The starting design is an 83-residue helical minibinder, modelled against the strands and loops of a pyocin immunity protein.

Target: MTTKIEDCAKGIGKSHSILVVESVIPNKSLQFQFKGDDEPYMSIEDGLSLGFSEGKILQHVYVTLLKTVEGTKEYKGPLPEPLIKHINQSWVRERFGTPVDSRGPVTLPVLGKKGGWDAYSLDPEVYGSVRMIFQYTESLSVNVIHFKQQ

Starting design: GDDDDEDDKKKAKILKKIFAAANRGDGTKTPSAQEFEELLDEVKKIAKKRRLRRELRKALKAIKKYLPDPQGQKVIDRFLDLI

Modelled complex:
Amino acid sequence: MTTKIEDCAKGIGKSHSILVVESVIPNKSLQFQFKGDDEPYMSIEDGLSLGFSEGKILQHVYVTLLKTVEGTKEYKGPLPEPLIKHINQSWVRERFGTPVDSRGPVTLPVLGKKGGWDAYSLDPEVYGSVRMIFQYTESLSVNVIHFKQQ
Amino acid sequence: GDDDDEDDKKKAKILKKIFAAANRGDGTKTPSAQEFEELLDEVKKIAKKRRLRRELRKALKAIKKYLPDPQGQKVIDRFLDLI
């Protein structure tokens, strides 16, 4: 039995229509962020959203663990092992080792301090070419887990 | 002065909205297509002042450099190309 997050992440590289037929995602219309936008998205449930490429191929899965901005909602469903809700950079690096790519803490103009992010390659035999990215708050808590097609 | 303060507040509000549009994974609400078009219009208007345009470009480049994926970077480029 796999979690919904695992099913979505394994679906990266598949079309919207195939994912609907396979019951991985609901049969909902995709939304476009702006006029001429060719990279639509879909909100699955609170704290779980998907991003698609041109041609409606799933490329991104976003899991919000901590609300950092008013109006966003945290994911409340099950997380795939070994992930748990309250994790930080130390836990991530101890569990997954040295990231394959990362960004250190930065202060962005007006936006303030961000804790950066760490990226890890998932098993290509299970997921294909997919990275799992942990985004960090100023205090280095994980606020978002992002799976993206590489 | 008062005009500079109002301009800086408007710049800050705009940058927060741009970040929300570009970094879907930071738990921020994705704007609707209409909200995005209004944001483009706001950016075009305030970028008529050279100081604000320069500051916006600097902030947008910093945000782009920070973002982990090309989709968000493409959104930032939409604003950079505008000004």

The binder's first and third helices meet a hydrophobic stretch of the target, Pro109, Val110 and Leu111. Binder Tyr66 lies against target Trp117, the loop carrying binder Arg24 and Asp26 makes polar contacts, and the fourth helix reaches target Glu39.

Every structure and effect on binding described here comes from calculation, with no experiment behind it. Each mutant is compared with the parent sequence, the best design so far, and its substitutions are kept only if it ranks higher.

## Mutant 1

Problem: Binder Asp26 hydrogen-bonds to target Thr68 and Asn143 and pairs with Lys114, while binder Tyr66 rests against target Val106, Leu108, Lys114, Gly116 and Trp117. What does D26Q+Y66R do?

Solution: It is predicted to diminish binding. Binder Gln26 shifts to target Tyr62, Gln135 and Val144. Binder Arg66 keeps a backbone hydrogen bond to target Trp117 but loses most of the ring's packing and approaches target Arg103. Lost packing and charge repulsion are plausible causes, though neither substitution is tested alone.

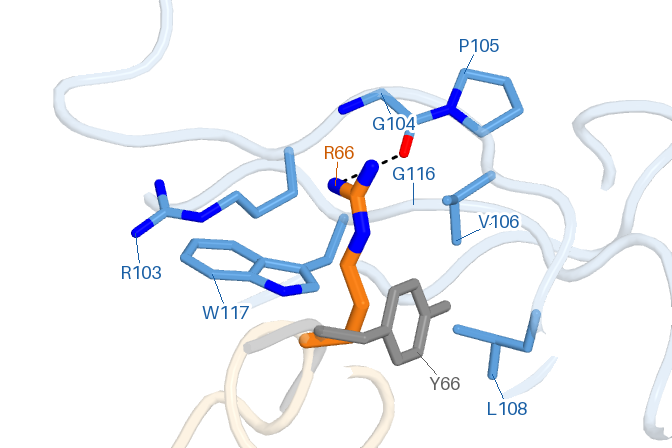
Y66R, with the old side chain gray, the new one orange, and target residues including Arg103, Val106 and Trp117 blue. In every panel, a dashed line is a polar contact in that particular model; the description keeps to bonds found in a majority of the models.

## Mutant 2

Problem: Binder Ala62, in the third helix, touches target Pro109, and binder Leu67, in the following loop, grazes target Trp117. How does A62L+L67H fare?

Solution: Predicted binding diminishes. Binder Leu62 adds contact with target Leu108, but binder His67 finds no lasting partner and binder Asp26 loses its salt bridge. The contacts do not establish which substitution is responsible.

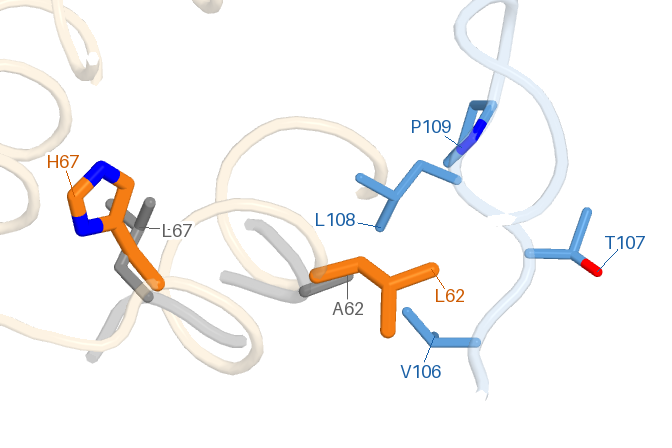
A62L+L67H near target Val106, Leu108 and Pro109.

## Mutant 3

Problem: Ser32, in a binder loop, only brushes target Gln33. What follows from S32T?

Solution: Binding is predicted to stay about level. Threonine makes the same marginal contact, so its extra methyl group probably adds little. Binder Asp26 loses its salt bridge here too, without evident cost.

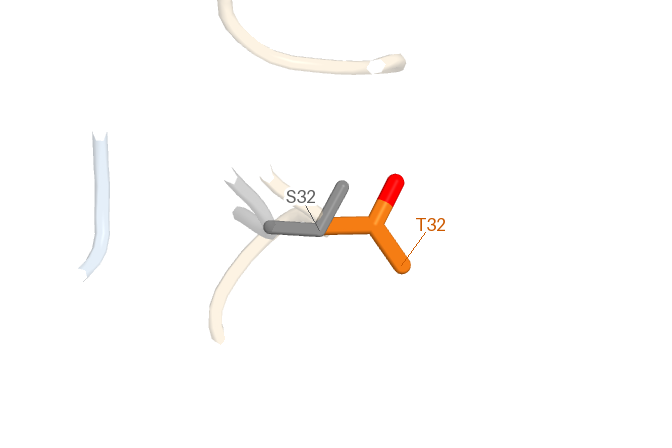
S32T, with no target residue close enough to draw.

## Mutant 4

Problem: Binder Arg24 hydrogen-bonds to target Gln33 and the Glu39 backbone, and leans on target Tyr41 and Tyr62. Does R24K matter?

Solution: The model predicts little change in binding. Lysine retains only the contacts with target Gln33 and Tyr62, suggesting that arginine's wider network is dispensable.

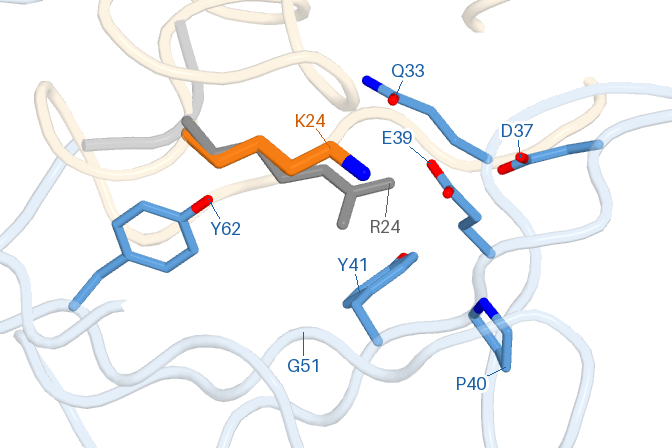
R24K among target Gln33, Glu39, Tyr41 and Tyr62.

## Mutant 5

Problem: Asp7, in the binder's first helix, has no persistent contact with the target. What is the effect of D7S?

Solution: Predicted binding is essentially unchanged. Serine finds no partner either, as expected for a position outside the interface.

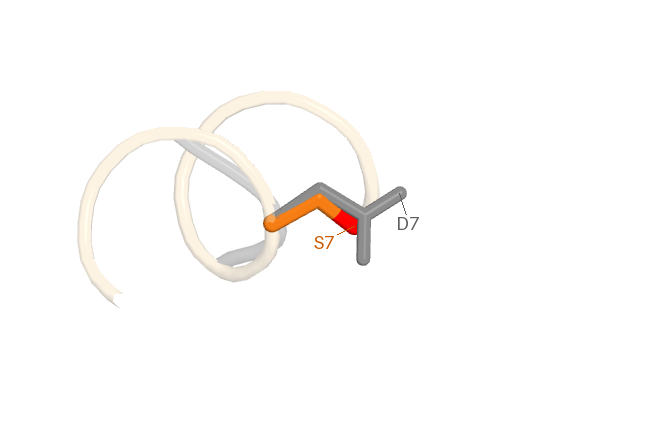
D7S, with the old binder overlaid on the new pose and no target residue near enough to draw.

## Mutant 6

Problem: In the binder's loop, Gly25 skims target Tyr62, Gln135 and Val144, and binder Pro31 rests on target Gln33. What comes of G25Y+P31L?

Solution: The pair leaves predicted binding about the same. Binder Tyr25 meets target Tyr62 and forms a backbone hydrogen bond to target Ser49, but binder Leu31 makes only faint contact and binder Asp26 loses its polar links. Gains and losses may cancel.

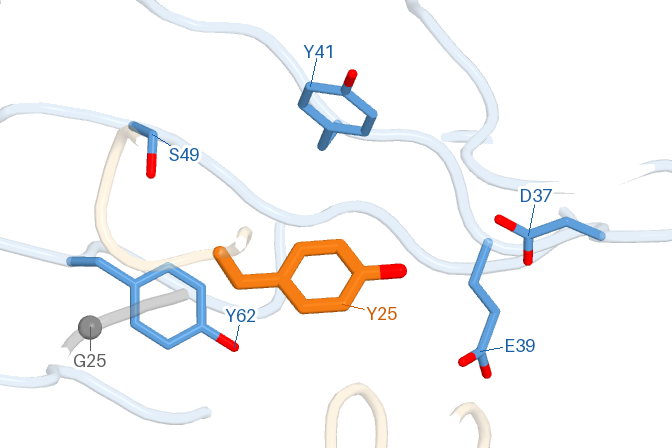
G25Y near target Tyr41, Ser49 and Tyr62, with the old binder overlaid on the new pose.

## Mutant 7

Problem: Pro70, at the start of the binder's fourth helix, lightly touches target Lys148. How does P70D compare?

Solution: It is predicted to boost binding and joins the parent sequence. Aspartate has no stable target partner, so contacts do not explain the gain. Its negative charge might stabilize the helix's amino end or attract target Lys148 from a distance.

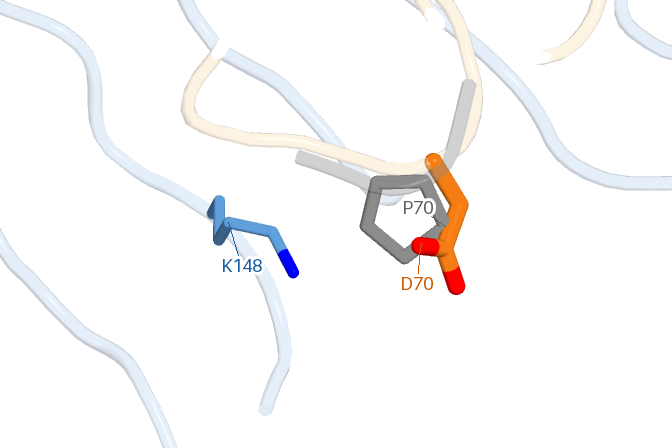
P70D beside target Lys148.

## Mutant 8

Problem: Binder Arg24 still engages target Gln33, Glu39, Tyr41 and Tyr62. What happens with R24W?

Solution: Computed binding holds roughly steady. Tryptophan hydrogen-bonds to target Gln33 and lies against it and both tyrosines, but loses the bond to the target Glu39 backbone. Aromatic packing may make up the difference.

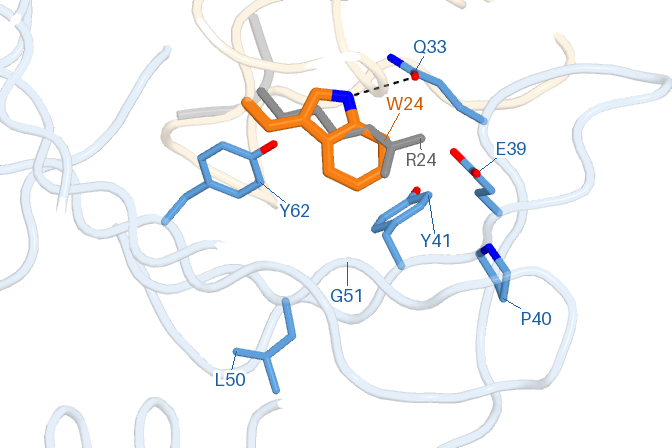
R24W among target Gln33, Tyr41 and Tyr62.

## Mutant 9

Problem: Binder loop residue Pro31 now just grazes target Gln33 and Tyr41, as binder Leu67 does target Trp117. What does P31Y+L67I bring?

Solution: No clear shift in binding is predicted. Binder Tyr31 scarcely reaches target Tyr41, and binder Ile67 has no regular partner, so both side chains appear peripheral.

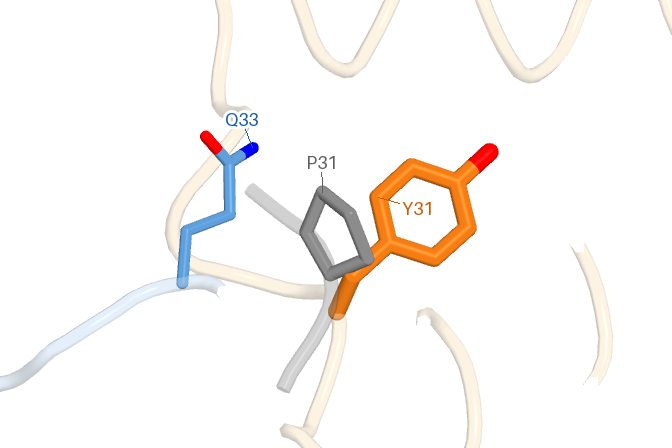
P31Y beside target Gln33.

## Mutant 10

Problem: Binder Asp26 hydrogen-bonds to target Thr68 and Asn143, while binder Tyr66 nestles among target Arg103, Val106, Leu108, Lys114, Gly116 and Trp117. How does D26Y+Y66R perform?

Solution: This mutant is predicted to diminish binding. Binder Tyr26 moves to target Gln135 and the Tyr136 backbone. Binder Arg66 gives up packing against target Leu108, Lys114, Gly116 and Trp117. As in mutant 1, losing the ring is a likely cause, but position 66 is again not changed alone.

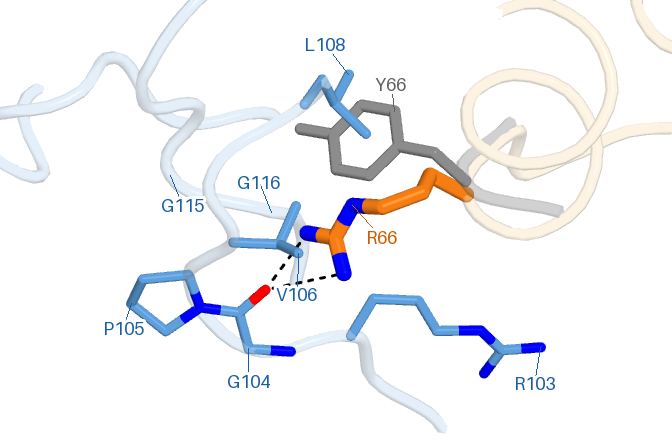
Y66R near target Arg103, Val106, Leu108 and Gly116.

## Mutant 11

Problem: Lys11, in the binder's first helix, sits at the edge of target Val110. Does K11Y alter the result?

Solution: Binding is expected to remain similar. The ring settles against target Val110, but binder Asp26 loses hydrogen bonds and binder Ala62 loses its packing with target Pro109, perhaps offsetting the gain.

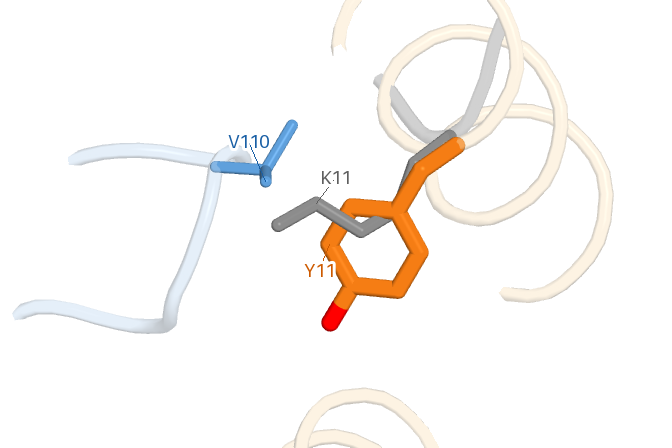
K11Y beside target Val110.

## Mutant 12

Problem: Binder Ala62 contacts target Pro109, and Arg78, in the binder's fourth helix, brushes target Phe34. What does A62S+R78V yield?

Solution: The predicted effect on binding is neutral. Serine preserves the contact with target Pro109, suggesting that a polar side chain is tolerated there. Valine fits against target Phe34 without a net benefit for the pair.

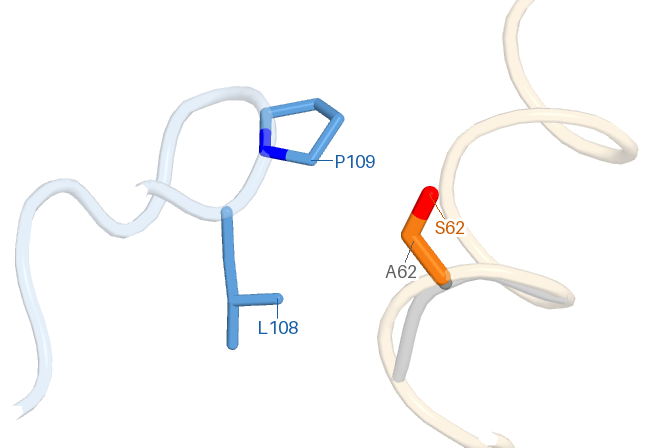
A62S near target Leu108 and Pro109.

## Mutant 13

Problem: Binder loop residue Thr30 lies against target Gln33 and Tyr41. What about T30L?

Solution: Modelled binding hardly moves. Leucine keeps only target Tyr41, and the loop loses backbone hydrogen bonds to target Thr68 and Thr72, which suggests these links contribute little.

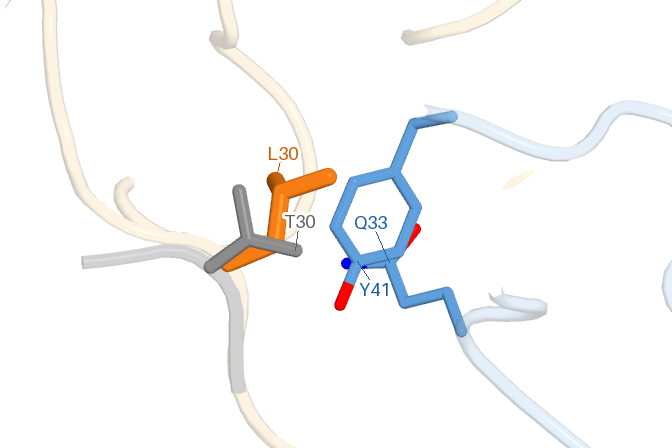
T30L near target Gln33 and Tyr41.

## Mutant 14

Problem: Binder Arg24 contacts target Gln33, Glu39, Tyr41 and Tyr62, and its loop neighbour Lys29 grazes target Thr72. Lys58, in the binder's third helix, has no steady partner, while Gln71, in the fourth, touches target Glu39. How does R24K+K29G+K58S+Q71S fare?

Solution: Together they boost predicted binding, and all four enter the parent sequence. Binder Ser71 hydrogen-bonds to target Glu39, binder Lys24 keeps only target Tyr62, and binder Gly29 and Ser58 make no lasting contact. A hydroxyl suits a carboxylate, and R24K alone was neutral earlier, so Q71S is a plausible but unproven contributor.

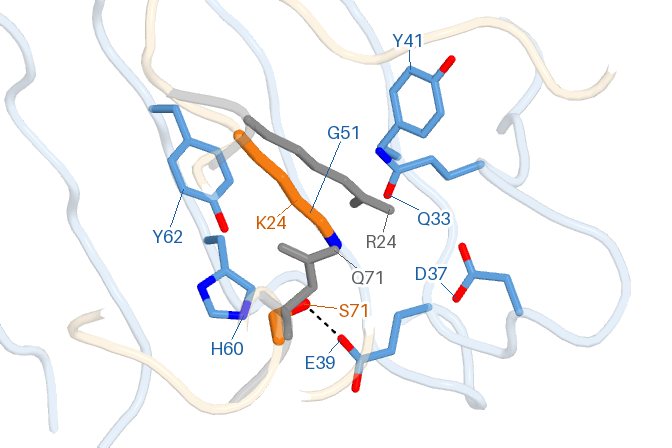
R24K+Q71S near target Gln33, Glu39, His60 and Tyr62.

## Mutant 15

Problem: Binder loop residues Asn23 and Asp26 hydrogen-bond to target Gln135 and Thr68, respectively. What results from N23S+D26E?

Solution: Binding is predicted to be much as before. Both bonds disappear, and binder Glu26 only skims target Gln135, Asn143 and Val144. Water may satisfy these polar groups about equally well.

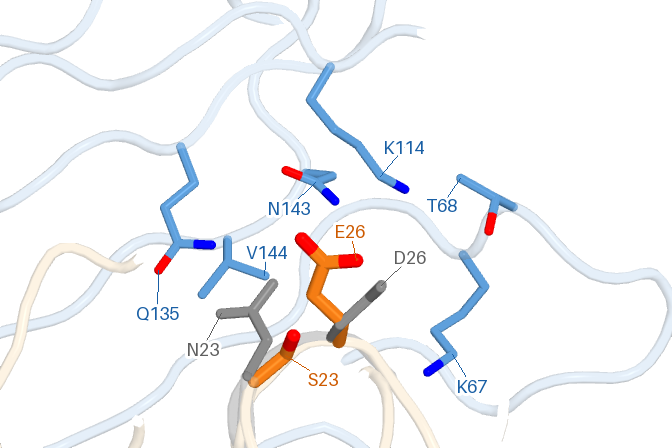
N23S+D26E near target Thr68, Gln135 and Asn143.

## Mutant 16

Problem: Lys16, in the binder's first helix, leans on target Leu111, and binder Ala62 on target Pro109. What does K16R+A62Q do?

Solution: A boost in binding is predicted, and both substitutions pass into the parent sequence. Binder Arg16 spans target Val110 and Leu111, binder Gln62 stays on target Pro109, and binder Ala12 regains target Val110. Longer side chains may cover this hydrophobic stretch better while leaving their polar tips in water, though their separate shares are unknown.

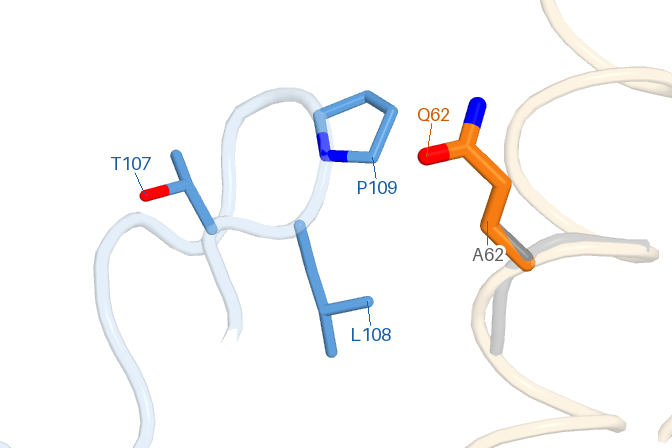
A62Q near target Thr107, Leu108 and Pro109.

## Mutant 17

Problem: Lys65, in the binder's third helix, makes glancing contact with target Arg103. Does K65A make a difference?

Solution: Predicted binding stays comparable. Alanine forms a backbone hydrogen bond to target Arg103, so the lysine side chain appears unnecessary.

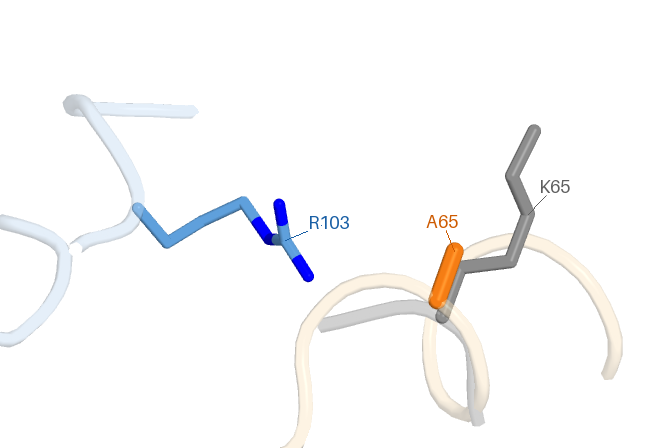
K65A beside target Arg103.

## Mutant 18

Problem: Ala12, in the binder's first helix, sits against target Val110. What is the outcome of A12V?

Solution: It is predicted to diminish binding. Valine touches the same residue and gains no other partner. Its branched side chain may crowd the contact or suit the helix less well, but the contacts alone do not show why.

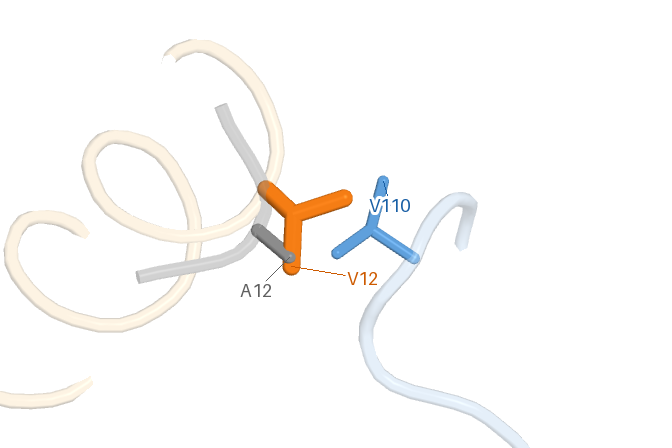
A12V beside target Val110.

## What the target wants

The best design combines P70D, R24K+K29G+K58S+Q71S and K16R+A62Q. It is predicted to bind far better than the starting design, with a confidently modelled interface.

Final design: GDDDDEDDKKKAKILRKIFAAANKGDGTGTPSAQEFEELLDEVKKIAKKRRLRRELRSALKQIKKYLPDDSGQKVIDRFLDLI

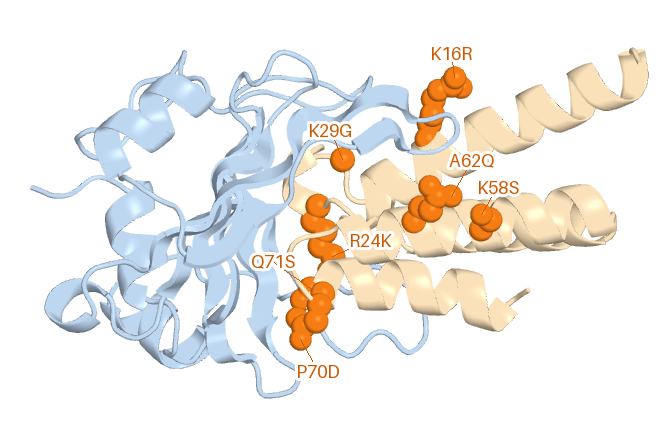
The final complex, with the target pale blue, the binder pale orange and side chains that differ from the start as orange spheres.

The predictions favor covering target Pro109, Val110 and Leu111 with binder Ala12, Leu15, Phe19, Ala59 and Ile63, supported by the long polar pair Arg16 and Gln62. They also favor keeping aromatic Tyr66 and neighbouring Pro68 of the binder against target Trp117. In the binder's fourth helix, aspartate is preferred to proline at 70, and a small hydrogen-bond donor at 71, facing target Glu39 and His60, belongs to a favorable combination.

Binder position 24 accepts arginine, lysine or tryptophan, all of which reach target Tyr62, and several hydrogen bonds from its loop seem expendable. The binder changes to avoid are valine at 12, the pair A62L+L67H, and arginine at 66 together with replacement of Asp26.